Designing a minibinder against a Collimonas deaminase

The starting design is a helical minibinder of 91 residues that rests mainly its fourth and fifth helices against the target, 2-iminobutanoate/2-iminopropanoate deaminase from Collimonas sp. OK242.

Target sequence: MRAGPHLSPVAKSQNLLFISGQLARNAQGQIAGDIEQQTQQVMSNLENILKSNGLKLEHVIKTTVWLRRATDFDLFNQTYAQILNHVRPARSTLVSELLFPEALIEVEAIAACP

Starting design: GLEEQVEEAREVLEEGGDIDEMYKYFSNEKVLFLLTKEDLYAVLANANAVADEAHKTKEGMEKYREIYALTEKRIAEVEAEEAKETGVSPQ

Predicted structure:
């Protein structure tokens, strides 16, 4: 029997961590809420992966953001900036379909170990 | 024994597992007690990674929720203990 999906939450090469795209799955396993709530949840899920490797958001050097709707950009961006504060990774932001209809946002990240 | 279960649990965190394999180890509070804080965050990350598969059944959703809740509870306990150990001023 094959265990789990064919992916890892993080893959490492040299001092870089490549973090799988995160959806806004909460503790109940649901993707719910508006773009502000889903941005908060996605970034929390990303932070859990960072913490599992002894890292923090300040170690993130690149994000890729997929938004379902262009009209969500401003509120997404405001929420994202509040969470990251002074941390300013390089970023790509795109509009795209996402695999789950409830999902408004997905975030992939690359972090660097000091 | 418990030491063997903890070793097997860490292998699941490193290699990945489905929700049933995760539940086998991470529904056991004695196992969670012996994990490091980094391991506990890895439980959350791995649970999230299998959430879509887990949600195909009610049983899988319930296992996901239990693992997540127990792990968050344990993280809170560990962080409280660390605050006492690193703080030089009592609360």
């Amino acid at each position: 029997m094959r265990a789990g999906p064919h992916l890892s939450p993080v893959a490492k090469s040299q001092n870089l961590l490549f973090i799988s795209g995160q959806l806004a799955r909460n503790a109940q396993g649901q993707i719910a809420g508006d773009i502000e709530q889903q941005t908060q949840q996605v970034m929390s899920n990303l932070e859990n992966i960072l913490k599992s490797n002894g890292l923090k958001l300040e170690h993130v050097i690149k994000t890729t953001v997929w938004l379902r709707r262009a009209t969500d950009f401003d509120l997404f961006n405001q929420t994202y900036a509040q969470i990251l504060n002074h941390v300013r990774p390089a970023r790509s932001t795109l509009v795209s379909e996402l695999l789950f209809p409830e999902a408004l946002i997905e975030v992939e990240a690359i972090a660097a170990c000091p | 024994g418990l030491e063997e279960q903890v070793e097997e649990a860490r292998e699941v965190l490193e290699e990945g597992g489905d929700i049933d394999e995760m539940y086998k180890y991470f529904s056991n509070e004695k196992v969670l007690f012996l994990l490091t804080k980094e391991d506990l965050y890895a439980v959350l990350a791995n649970a999230n990674a299998v959430a879509d598969e887990a949600h195909k059944t009610k049983e899988g959703m319930e296992k996901y929720r239990e693992i997540y809740a127990l792990t968050e509870k344990r993280i809170a306990e560990v962080e409280a203990e660390e605050a006492k150990e690193t703080g030089v001023s009592p609360q």

Binder helix 4 lies along the target helix bearing Asn48, Ile49 and Ser52 and forms a salt bridge with target Arg25. Helix 5 meets the target loop from Asn26 to Gly29. Nothing here was measured; every structure and binding effect is a computational prediction. Each mutant makes swaps in the best binder so far, called the baseline.

1. On helix 4, Ala49 grazes target Pro5, Leu7 and Pro9, while loop residue His55 hydrogen-bonds to target Gln28's backbone. Does Ala49Phe/His55Asn compromise binding? Result: No, predicted binding is about the same, and the baseline stays. Phe49 rests against target Leu7, Pro9, Ser20 and Ile49, and Asn55 bonds to target Gly29's backbone. Binder Ala51 loses target Arg25, so gains and losses may cancel.

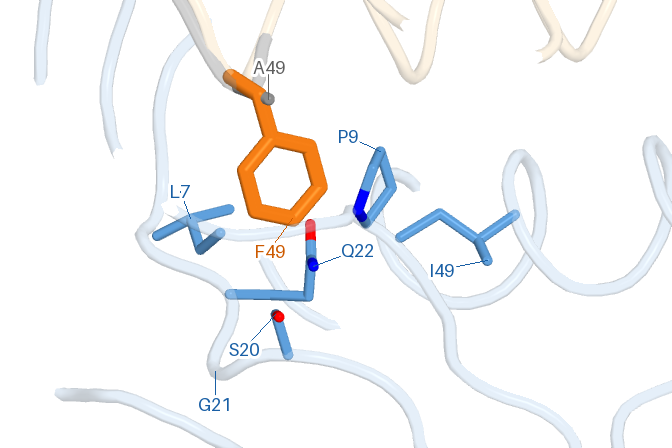
Ala49Phe, with the old side chain gray, the new one orange, and target residues including Leu7, Pro9 and Ile49 blue. Dashes in these pictures mark polar contacts in a single prediction; some don't hold up in repeat predictions, and the text doesn't count them.

2. On helix 4, Glu38 touches target Ser52, and Glu53 has no lasting partner. Is Glu38Met/Glu53Trp binding stronger or weaker? Result: Stronger, as predicted, and this becomes the baseline. Met38 spans target Ser52, Asn53 and Gly54, Trp53 meets target Pro5, and binder Met61 gains target Gly29. Trading charges for nonpolar packing probably helps, though neither swap is isolated.

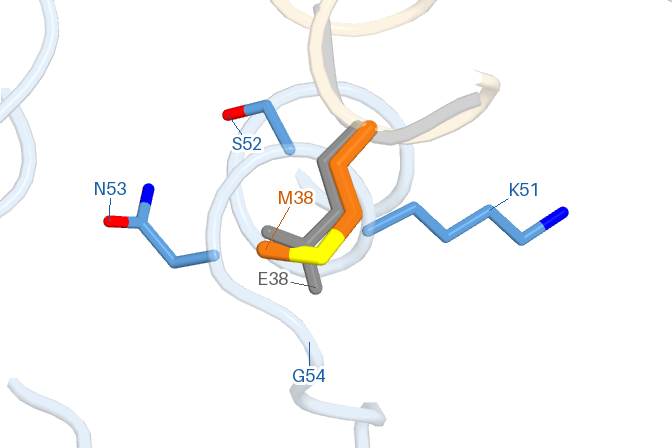
Glu38Met beside target Ser52, Asn53 and Gly54.

3. Ala42 on helix 4 only brushes target Ser52. Is Ala42Ile a good or bad idea for binding? Result: Bad; predicted binding drops sharply. Ile42 presses on that serine, while binder Leu44 loses target Asn48. A bulky, branched side chain may wedge the helices apart.

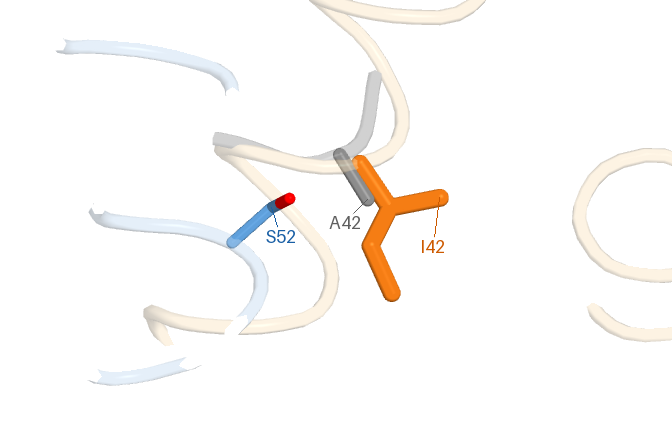
Ala42Ile beside target Ser52.

4. On helix 5, Arg65 hydrogen-bonds to target Gln28's backbone, and Tyr68 lies against target Ala27. Does Arg65Lys/Tyr68Leu make the binder less effective? Result: Yes, it is predicted to be far less effective. Lys65 touches Gln28 without the hydrogen bond, Leu68 scarcely reaches Ala27, and binder Met61 loses target Gly29. Either swap could be loosening the hold on this loop.

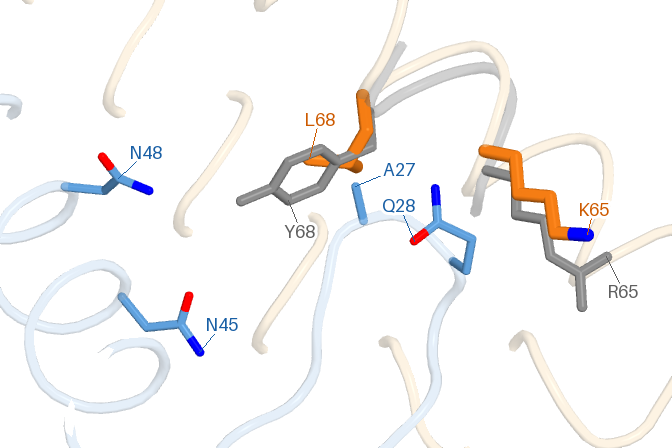
Arg65Lys/Tyr68Leu with target Ala27, Gln28, Asn45 and Asn48.

5. Tyr64 on helix 5 hydrogen-bonds to target Asn26's backbone and covers target Ala27 through Gly29. Is the effect of Tyr64Ala on affinity positive, negative or null? Result: Strongly negative in the prediction. No reliable bound arrangement emerges. Alanine lacks both ring and hydroxyl, suggesting that tyrosine anchors this helix to the loop.

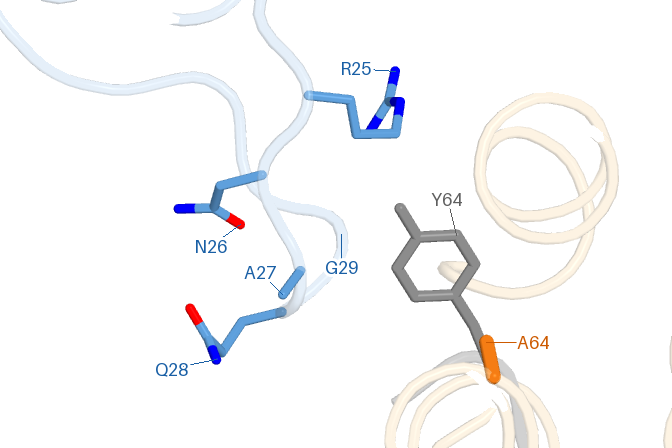
Tyr64Ala beside the target loop from Arg25 to Gly29.

6. Binder Ala49 now touches target Pro9. Does Ala49Phe alone compromise binding? Result: It doesn't; predicted binding strengthens, and the swap joins the baseline. The ring covers target Pro5, Leu7, Ser8 and Pro9, a largely nonpolar stretch that plausibly suits it. Binder Asp52 and Trp53 also gain target Leu23. Mutant 1 may have shown no benefit because it included Asn55 or lacked Met38 and Trp53.

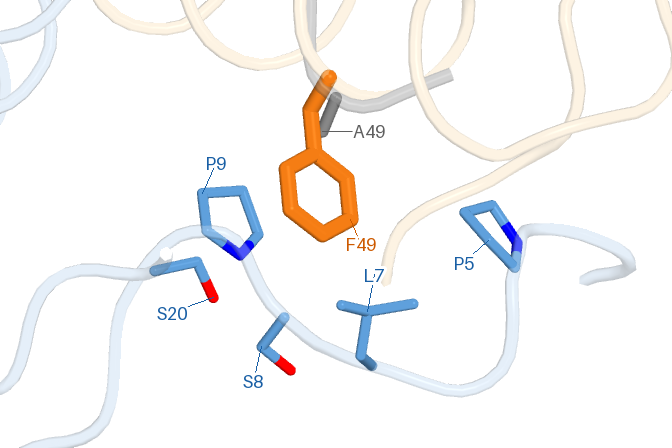
Ala49Phe with target Pro5, Leu7, Ser8 and Pro9.

7. Binder Met38 lies against target Asn53 and Gly54, where the target helix ends. Which word fits Met38Ile binding, stronger or weaker? Result: Much weaker, by prediction. Ile38 reaches only target Ser52, and binder Asp52 and Trp53 lose target Leu23. The shorter, branched chain may shift how all of helix 4 sits.

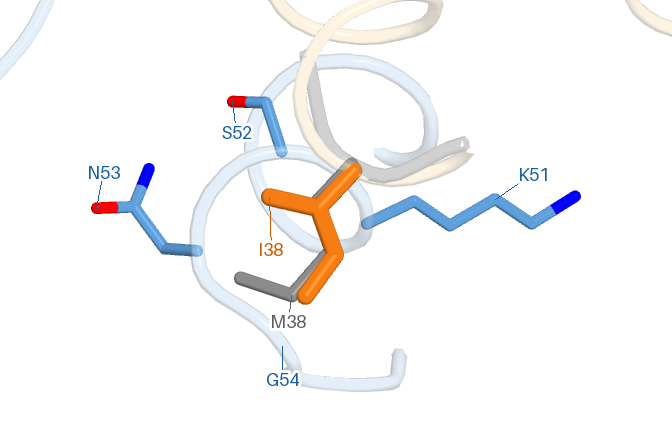
Met38Ile beside target Lys51 through Gly54.

8. On helix 4, Ala42 skims target Ser52, and Leu44 rests on target Asn48. Ala42Gln/Leu44His: good idea or bad for binding? Result: Bad; computed binding falls steeply, with no dependable placement of the binder. Crowding at position 42 would fit mutant 3, but losing the leucine could also matter.

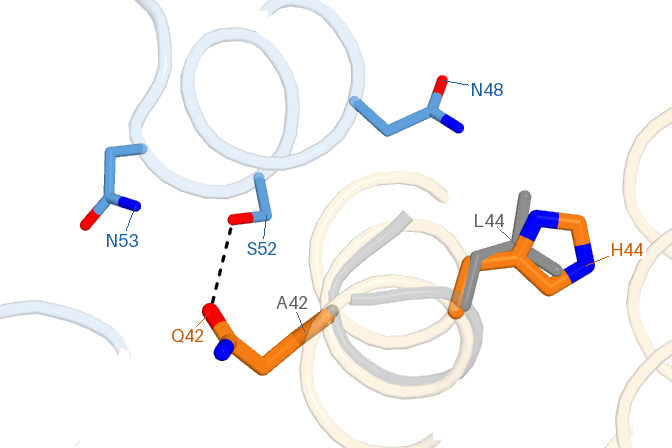
Ala42Gln/Leu44His with target Asn48, Ser52 and Asn53.

9. Binder Met38 contacts target Asn53 and Gly54, and Met61 on helix 5 contacts target Gly29. Does Met38Leu/Met61Gln render the binder less effective? Result: Yes, less effective in the model. Leu38 retreats to target Ser52, Gln61 finds no stable partner, and packing on target Leu23 disappears. The resemblance to Ile38 suggests that methionine's reach matters, although Gln61 may share the blame.

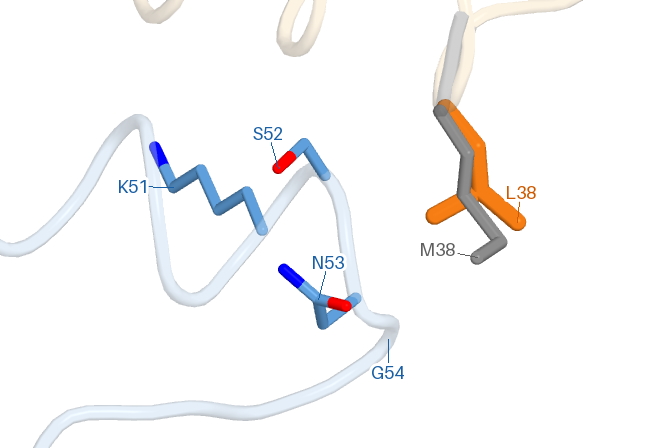
Met38Leu beside target Ser52, Asn53 and Gly54.

10. On helix 5, Lys58 makes no persistent target contact, while Tyr68 touches target Ala27 and hydrogen-bonds to target Asn48. Is the effect of Lys58Pro/Tyr68Met on affinity positive, negative or null? Result: Positive, as computed, and both swaps enter the baseline. Met68 keeps the Ala27 contact without the hydrogen bond, and Pro58 has no steady partner. The contacts don't explain the gain; proline might stabilize the start of the helix.

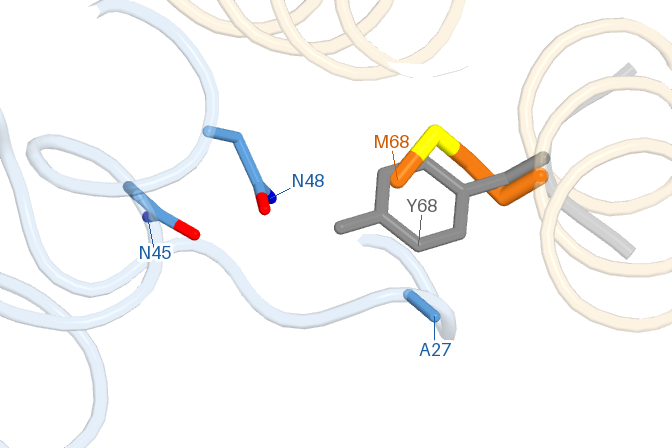
Tyr68Met with target Ala27, Asn45 and Asn48.

11. Asn46 on helix 4 grazes target Pro9, and binder Arg65 bonds to target Gln28's backbone. Does Asn46Lys/Arg65Asp compromise binding? Result: Yes, predicted binding is severely compromised, and no trustworthy complex emerges. Aspartate is short and cannot donate arginine's hydrogen bond, a possible cause, though Lys46 may contribute.

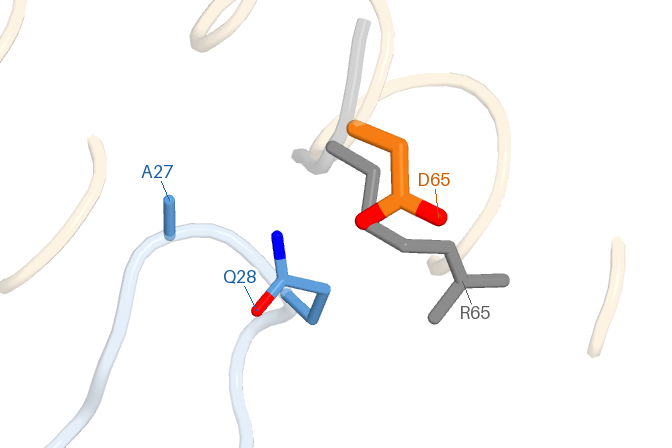
Arg65Asp beside target Ala27 and Gln28.

12. Binder Leu44 leans on target Asn48. Is Leu44Lys binding stronger or weaker? Result: Far weaker in the model. Lys44 hardly meets that asparagine, binder Phe49 loses target Ser8, and binder Trp53 loses target Leu23. A flexible, charged chain probably supports the meeting of the helices less well than leucine.

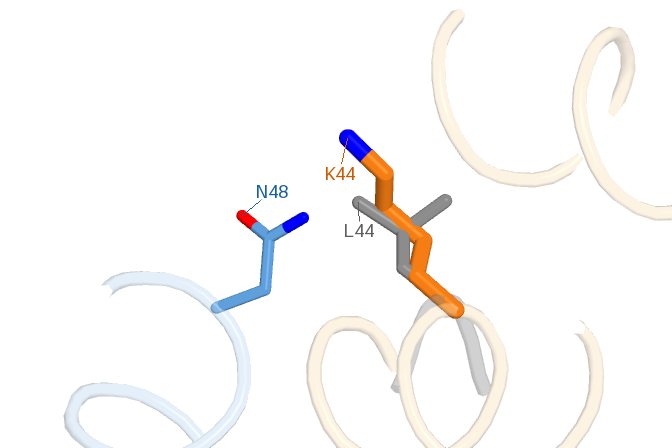
Leu44Lys beside target Asn48.

13. On helix 4, Asp52 forms a salt bridge with target Arg25, and Trp53 nestles among target Pro5, Leu23, Leu99 and Phe100. Is Asp52Asn/Trp53Glu a good or bad idea? Result: Bad; expected binding drops. Asn52 holds Arg25 by a hydrogen bond instead, and Glu53 touches only target Pro5 and Leu7. Losing the ring from this hydrophobic patch probably hurts, as may losing the charge pair.

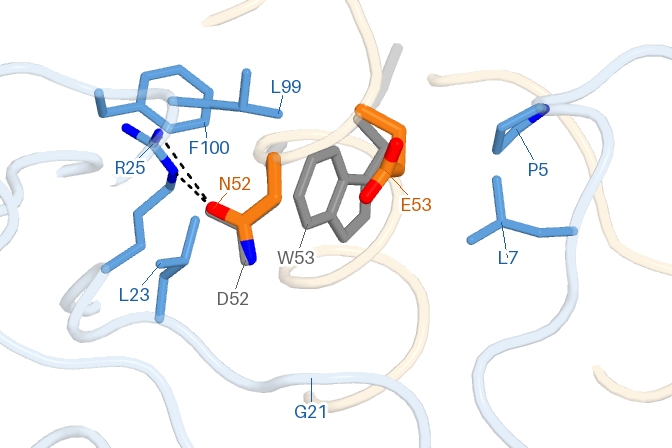
Asp52Asn/Trp53Glu with target Pro5, Leu23, Arg25, Leu99 and Phe100.

14. Binder Met38 covers target Asn53 and Gly54, while Glu72 on helix 5 just brushes target Ala27. Does Met38Trp/Glu72Arg leave the binder less effective? Result: Yes, much less effective, by prediction. Trp38 keeps only Gly54, while Arg72 settles against Ala27. The rigid ring may fit the helix end poorly, but its effect is not isolated.

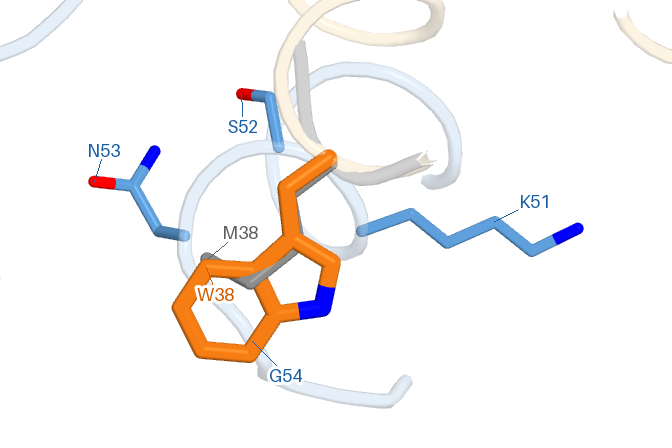
Met38Trp beside target Lys51 through Gly54.

15. Binder loop residue Ala54 skims target Pro5, and binder Tyr64 grips target Asn26, Ala27 and Gly29. Is the effect of Ala54Arg/Tyr64Asp on affinity positive, negative or null? Result: Strongly negative, as modelled, with no convincing bound position. Losing tyrosine may be enough, as in mutant 5, leaving the role of Arg54 unknown.

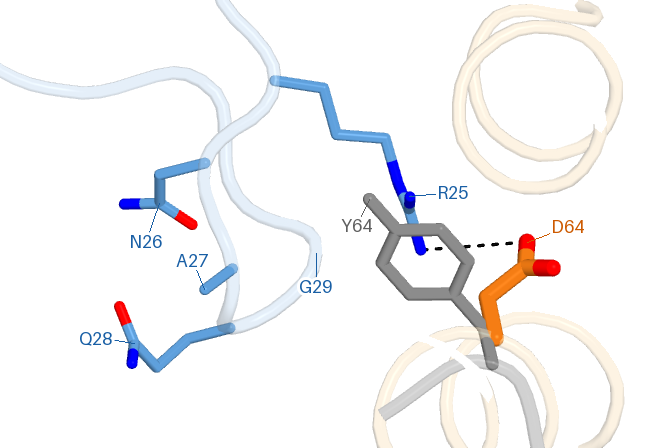
Tyr64Asp beside target Arg25 through Gly29.

16. Binder Phe49 covers target Pro5 and Leu7 through Pro9, and binder Asp52 pairs with target Arg25. Does Phe49Met/Asp52Gln compromise binding? Result: No, predicted binding is about equal, and the baseline stays. Met49 keeps Leu7 through Pro9, while Gln52 hydrogen-bonds to Arg25 and touches target Leu23 and Phe100. Each replacement seems to preserve much of its predecessor's role.

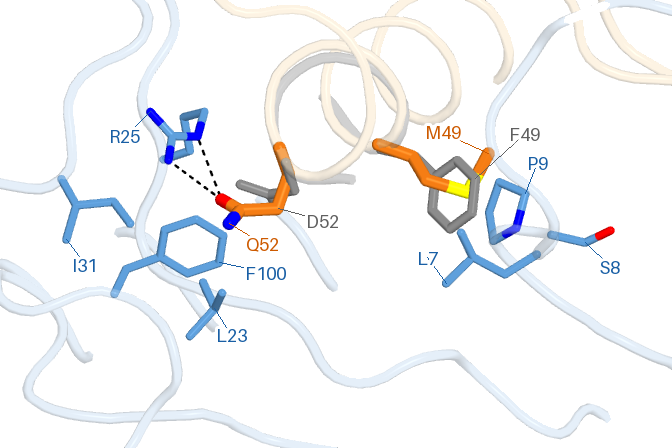
Phe49Met/Asp52Gln with target Leu7, Pro9, Leu23, Arg25 and Phe100.

The best design is mutant 10, which carries Glu38Met/Ala49Phe/Glu53Trp/Lys58Pro/Tyr68Met. It is predicted to bind far better than the start, with a confidently modelled interface.

Final design: GLEEQVEEAREVLEEGGDIDEMYKYFSNEKVLFLLTKMDLYAVLANANFVADWAHKTPEGMEKYREIMALTEKRIAEVEAEEAKETGVSPQ

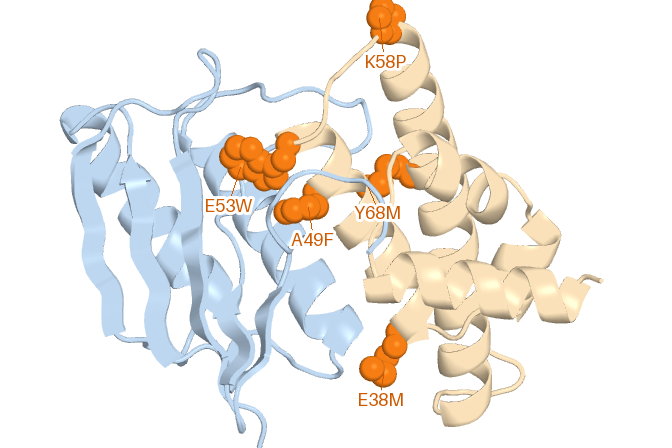
The final complex, with the target pale blue, the binder pale orange, and side chains that differ from the start as orange spheres.

On binder helix 4, the predictions favor large nonpolar side chains: phenylalanine, or perhaps methionine, at 49 against target Leu7 through Pro9, and tryptophan at 53 against target Pro5, Leu23, Leu99 and Phe100. They also favor long, unbranched methionine at 38, small alanine at 42, leucine at 44, and a polar partner for target Arg25 at 52. Binder Tyr41, Ala45 and Asn48 contact the target too, but are untested.

On helix 5, they favor Tyr64 and Arg65, which hydrogen-bond to the target loop's backbone, with methionines at 61 and 68 packing alongside and Pro58 retained. Single swaps argue most directly against isoleucine at 38 or 42, lysine at 44, and removing the tyrosine side chain at 64. Paired swaps suggest also avoiding leucine or tryptophan at 38, an acid at 53, and replacing Arg65.